A phenylalanine on a short helix is the landmark of this site, with nanobody side chains gathered around its ring. It belongs to the target, the molybdopterin synthase sulfur carrier subunit from Ovalentaria.

Target sequence: MCGSLGVRGAAPDERSVWWFFMTAQVLVLYFAKSAELTGRKEEELPDVPTPISSGDLWRLLLRRHPRLSALQHHVVLAVRQQYVAVGDQVVTLADGDEVAVVPPLSGG

Starting nanobody: QLQLVESGGGLVQAGGSLRLSCTASGSIIKMGWFRQGPGKEREFVAYIASYSPSPYYADSVKGRFTISRDNAKNTLYLQMNSLKSEDTAVYYCAAIDLDEPGRVVWGKGTRVTVSS

Here is the predicted structure of the unmutated complex.
């Protein structure tokens, strides 16, 4: 996956140009209620912009699966097996990274 | 479907100023300005991303151009001061659409001509 950064041509001496066009292929894992609401346990997203805030990442998932709104304000994401609260936290994604949707424990 | 509408281009004397606007019809992750001068490749001018309050500028415009965003109007601005003949170009707004994040959306462009 070394060649699939979504950036073509020049080395980005000034990272802002590179980062404007940069995307990553990620594997989204849906656990518990989120698997139920999406109808799947996993999903490949081919062109996720990176860097991205956890809030915008959640908005991407909501746009693809509107029923996930039932988990709004109660869900946590895990990026490469590390929990990230949905909000202003910024993550940098690389091809093949895993993003898990982790809904609340029972009793909500 | 995200659409971008630019305005504010025109003819201006060297040393003068113009303010460009770009209004987006949808949800945006990143927005920026690019330009293409006569016989040249399209080049980066400035951008601002949702995850950072600090904009980034191409070296050629740093200190002369200011990018800003009005979230209430979903509008991106480029204040261009101390214009030079080298700034003559078609200026394009570009955005990354939250609904189609793998695709860059471009405006039609607005022409800026800087006369001597």
């Amino acid at each position: 996956m070394c060649g699939s950064l979504g950036v073509r041509g020049a080395a980005p001496d000034e990272r802002s140009v590179w980062w404007f066009f940069m995307t990553a292929q990620v594997l989204v894992l849906y656990f518990a209620k989120s698997a139920e609401l999406t109808g799947r346990k996993e999903e490949e997203l081919p062109d996720v912009p990176t860097p991205i805030s956890s809030g915008d990442l959640w908005r991407l998932l909501l746009r693809r699966h509107p029923r996930l709104s039932a988990l709004q304000h109660h869900v946590v994401l895990a990026v490469r097996q590390q929990y990230v609260a949905v909000g202003d936290q910024v993550v940098t994604l690389a091809d093949g990274d895993e993003v898990a949707v982790v809904p609340p424990l029972s009793g909500g | 479907q995200l659409q971008l509408v630019e305005s504010g281009g025109g003819l201006v004397q060297a040393g003068g100023s113009l303010r460009l606007s770009c209004t987006a019809s949808g949800s945006i992750i990143k927005m920026g300005w690019f330009r293409q001068g006569p016989g040249k490749e399209r080049e980066f001018v400035a951008y601002i991303a949702s995850y950072s309050p600090s904009p980034y500028y191409a070296d050629s415009v740093k200190g002369r151009f200011t990018i800003s965003r009005d979230n209430a109007k979903n509008t991106l601005y480029l204040q261009m001061n101390s214009l030079k003949s080298e700034d003559t170009a078609v200026y394009y707004c570009a955005a990354i659409d939250l609904d189609e994040p793998g695709r860059v959306v471009w405006g039609k462009g607005t022409r800026v001509t800087v006369s001597s």

That residue is target F20, flanked by W19 and F21. Nearby, the target offers a loop bearing P49 and P51, and a helix bearing D56, R59, L60 and R63. Numbering runs sequentially along each chain, and residues from here on are the binder's unless marked as the target's. Every structure and change in binding is a computed prediction, not a measurement.

Q: Would K30R with G102P be worth keeping?

A: No, predicted binding declines. K30 rests against target F20 and hydrogen-bonds to the backbone of target W19. Arginine adds bonds to the backbone of target T50 and P51, while P102 settles against target D47 and P49. P101 loses target L60, but the contacts mostly look richer and don't explain the decline.

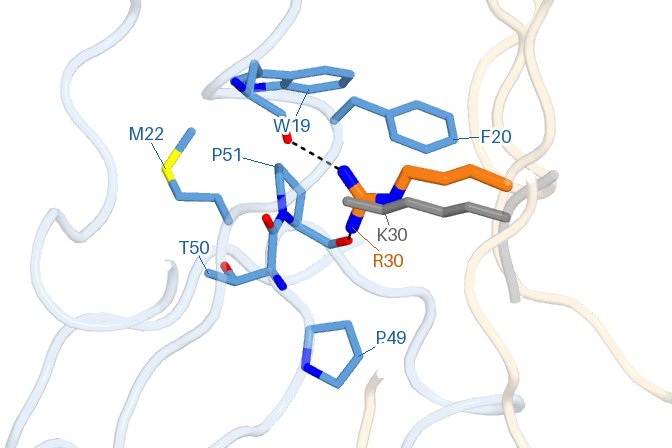
K30R beside target W19, F20, T50 and P51, with the old side chain gray, the new one orange and target residues blue. In every panel, a dashed line is a polar contact in that particular model; the discussion ignores those that don't recur across predictions.

Q: Does K30R with S50T bind more strongly than the starting design?

A: Yes, stronger binding is predicted, making this the best design so far. R30 stays against target F20, and its hydrogen bond goes to the backbone of target P51. T50 gives up serine's bond to target D56, where Y51 now rests, and the I28 backbone bonds to target R59. Since K30R also appears in the previous step, its partner replacement seems to matter.

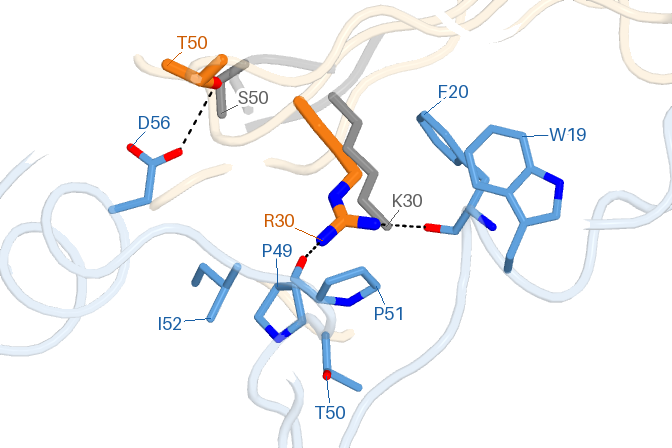
K30R and S50T near target F20, P51 and D56.

Q: True or false: adding E100D and V104P weakens binding.

A: False, predicted binding strengthens, and both replacements carry forward. Neither acid at position 100 holds a steady contact. Proline, like valine, lies against target F21. A94 and I96 now reach that ring as F34 leaves it, while I96 gains target P49 and P101 loses target L60. Proline may stiffen the loop in a useful shape, though its effect isn't isolated.

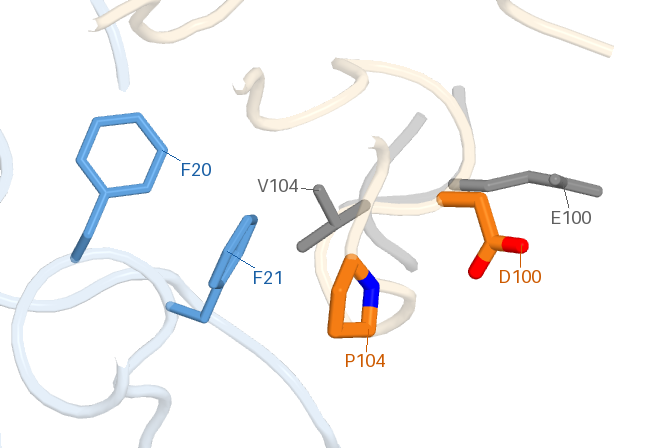
V104P and E100D with target F20 and F21.

Q: Would R30I and P101I be worth adopting?

A: No, predicted binding falls sharply, and the binder can't be placed reliably. In the best design so far, R30 bonds to the backbone of target F20 and P51, and P101 touches target P49. An isoleucine side chain cannot make those bonds, which is one plausible cost.

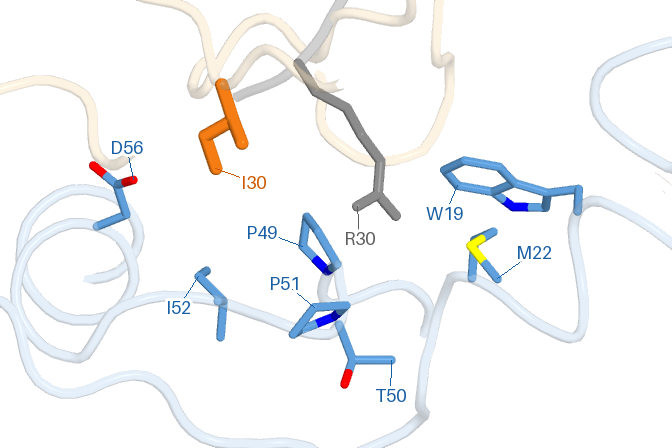
R30I among target W19, P49, P51 and D56.

Q: Do Y51G and P104V improve on the best design so far?

A: No, modelled binding weakens. Y51 spreads across target G55, D56, R59 and G87, whereas glycine offers only a backbone bond to target D56. With valine restored, A94 and I96 lose the contacts they gained when proline arrived. That suggests position 104 organizes this packing, although the missing tyrosine could also hurt.

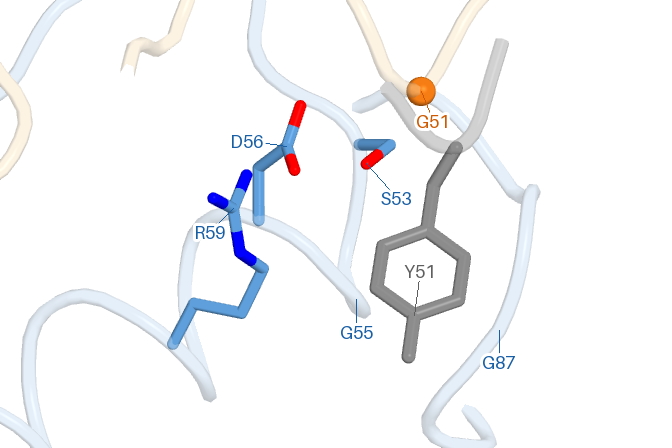
Y51G beside target G55, D56, R59 and G87.

Q: True or false: R30Q with L98Y makes a weaker binder.

A: True, it is predicted to be much weaker. Y98 keeps leucine's contacts with target R59, L60 and R63 and adds a hydrogen bond to target D56. But the shorter Q30 loses arginine's bonds to the target backbone and only grazes target F20 and F21, which may outweigh that gain.

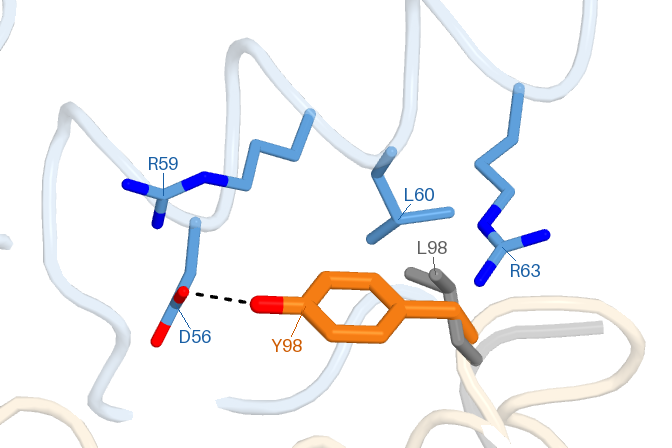
L98Y against target D56, R59, L60 and R63.

Q: Would I28W and M31F earn a place?

A: No, computed binding drops. Position 28 bonds to target R59 through its backbone either way, and position 31 still only brushes target F20. The larger rings find no new packing on the target, and D99 stops resting against target R63.

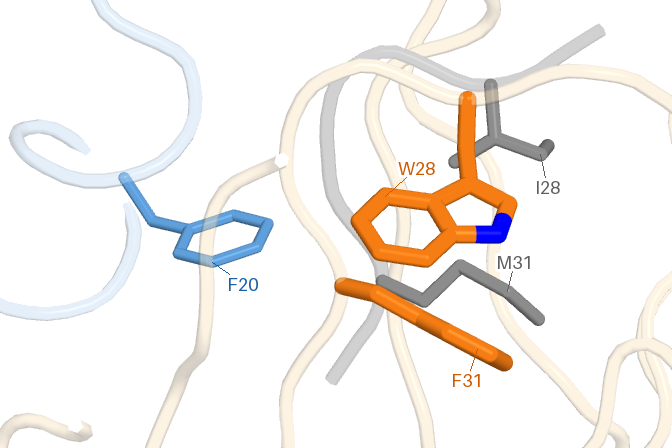
I28W and M31F with target F20.

Q: Does P53N with I96F bring stronger binding?

A: No, predicted binding weakens greatly. N53 loses proline's faint touch on target D88. F96 keeps isoleucine's contacts with target F20, F21 and P49 and adds target T23, but A94 loses target F20, and D59 approaches the similarly charged target E14. Crowding and repulsion are possible causes.

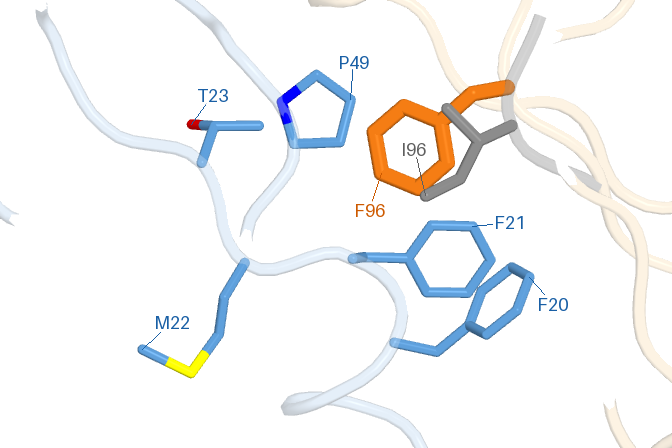
I96F among target F20, F21, T23 and P49.

Q: True or false: I28D with G32R weakens binding.

A: True, and the predicted loss is large. Originally, I28 bonds through its backbone to target R59, and G32 sits at the edge of target F20. A long, charged arginine may not fit there, but the variant has no trustworthy pose to confirm this.

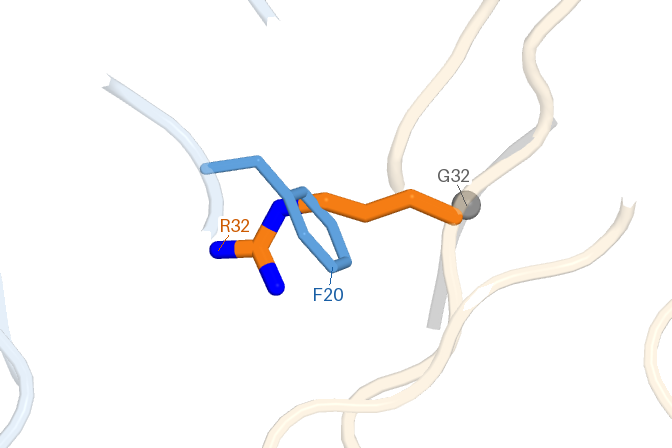
G32R near target F20, with the variant laid onto the earlier design's pose.

Q: Would I28D be worth keeping alongside A94E instead?

A: No, expected binding declines steeply. D28 retains the backbone bond to target R59. A94 nestles against target F20 and F21, whereas glutamate only skims the latter, and the binder shifts. A charge probably suits this greasy patch poorly, though I28D may share the blame.

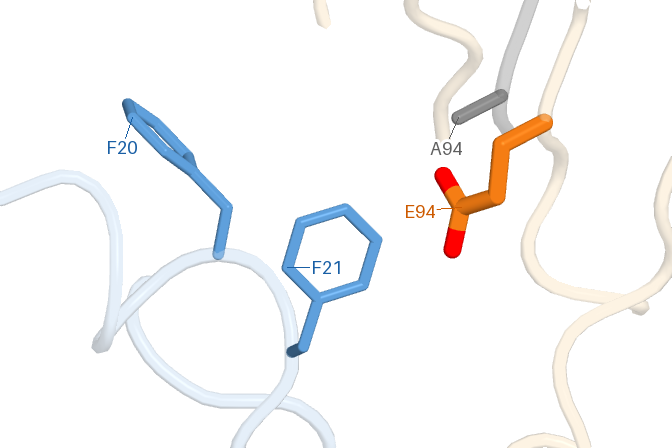
A94E beside target F20 and F21.

Q: Do I29R and D99W strengthen binding?

A: No, predicted binding is far weaker, with no dependable pose. I29 lies against target P49, D56 and L60, and D99 forms a salt bridge with target R63. Tryptophan cannot supply that bridge, and arginine would bring positive charge toward an already arginine-rich helix, so both are suspects.

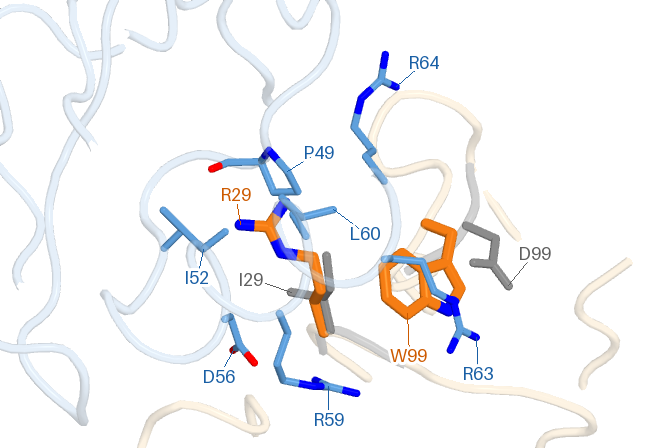
I29R and D99W, laid onto the earlier design's pose, near target P49, D56, L60 and R63.

Q: True or false: G32I with P101R makes a weaker binder.

A: True, far weaker in the prediction. I32 presses on target W19 and F20, where glycine made little contact, but the binder moves and F34 loses target F20. R101 trades target P49 for target P46 and lands near the positive target R64. Added bulk and repulsion could both contribute.

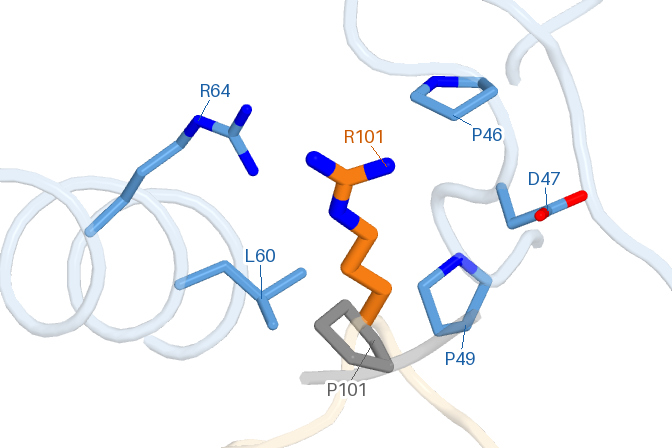
P101R near target P46, P49 and R64.

Q: Would S27T and I29L be worth adopting?

A: No, modelled binding declines. Leucine keeps isoleucine's contacts with target P49, D56 and L60, while threonine loses serine's hydrogen bond to target R63. That bond is the visible cost, although leucine's different branching might matter too.

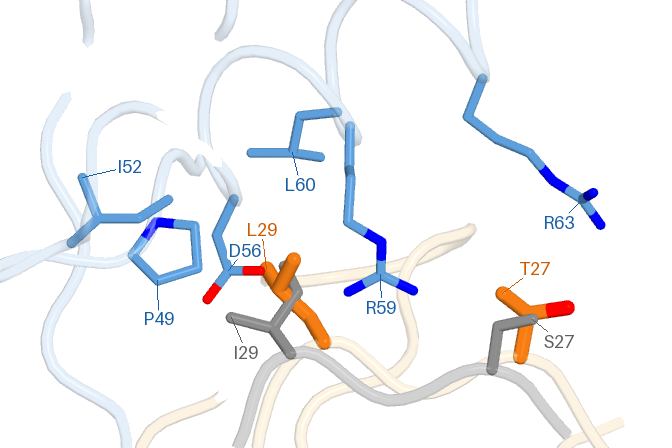
I29L and S27T with target P49, D56, L60 and R63.

Q: Does A94Y with P104W bind more strongly than the best design so far?

A: No, computed binding is much weaker. W104 touches target F21 as proline does, but Y94 loses alanine's close fit against target F20 and F21. The binder repositions, and W106 leaves target V17. This corner appears too tight for both large rings.

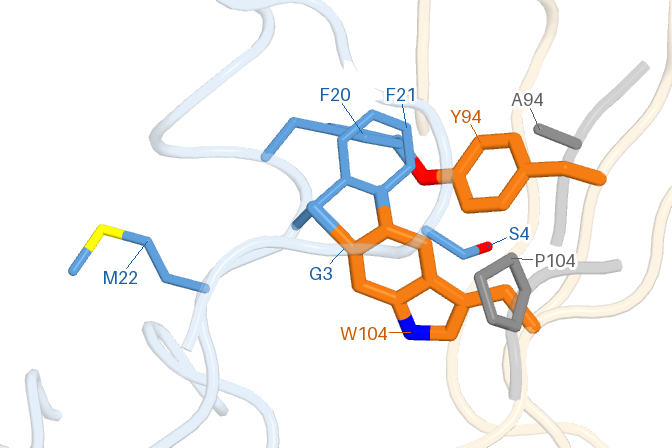
P104W and A94Y around target F20, F21 and M22.

Q: True or false: Y51T with P53F weakens binding.

A: False; predicted binding barely shifts, and the pair is not carried forward. T51 exchanges tyrosine's broad packing for hydrogen bonds to target S53 and D56, which may compensate. P53 hardly reaches target D88, and F53 finds no lasting partner.

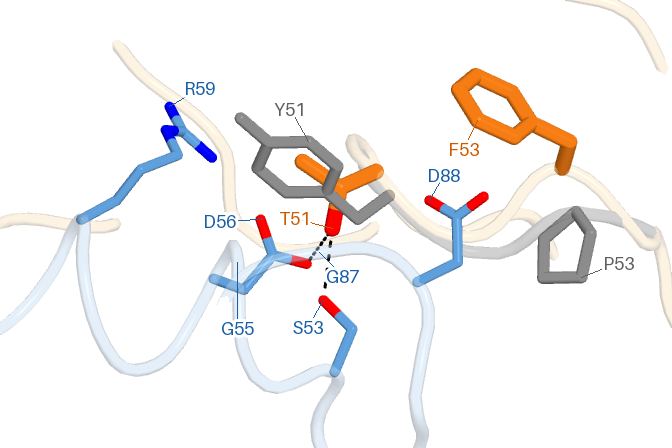
Y51T and P53F near target S53, D56, G87 and D88.

Q: Would R30F with I96F be worth keeping?

A: No, predicted binding falls heavily. F30 holds none of arginine's contacts with target F20 and P51. As the binder shifts, F96 keeps target P49 but loses target F20 and F21. Adding aromatic rings seems no substitute for fitting around the target's own.

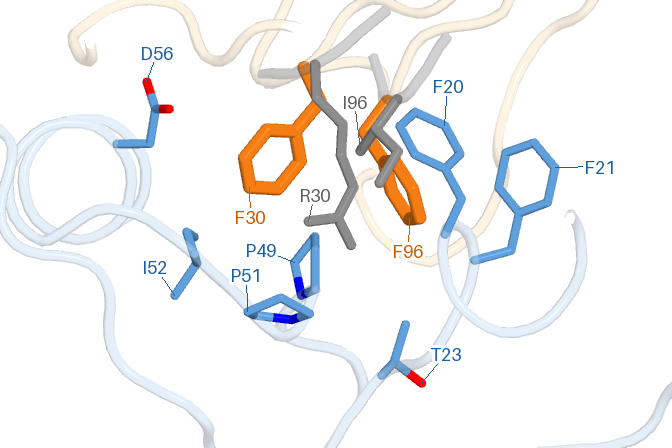
R30F and I96F with target F20, F21, P49 and P51.

The best design overall carries K30R, S50T, E100D and V104P. It is predicted to bind far better than the starting nanobody, with a confidently modelled interface.

Final sequence: QLQLVESGGGLVQAGGSLRLSCTASGSIIRMGWFRQGPGKEREFVAYIATYSPSPYYADSVKGRFTISRDNAKNTLYLQMNSLKSEDTAVYYCAAIDLDDPGRPVWGKGTRVTVSS

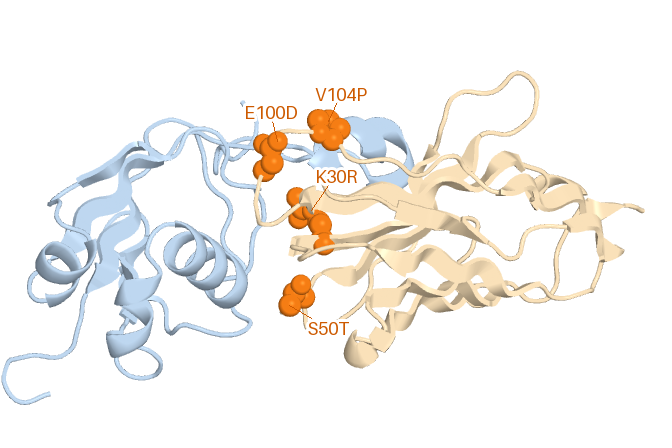
The whole final complex, with the target pale blue, the binder pale orange and side chains that differ from the start as orange spheres.

Because the replacements come in pairs, what this target wants at any one position is an inference. The predictions favor a close hydrophobic fit around target F20 and F21, with compact A94, I96 and P104 alongside aromatic F34, Y47 and W106. They favor arginine at 30, paired with T50, reaching the target's backbone. Along the target's charged helix, they favor aliphatic I29 and L98 for packing, with S27 and acidic D99 holding target R63. Position 51 seems to accept either broad packing or side-chain hydrogen bonds.

The predictions argue against bulk or charge at 32 and 94, phenylalanine at 96, positive charge at 29 or 101 near the target's arginines, and replacements that give up the polar bonds at 27, 30 and 99.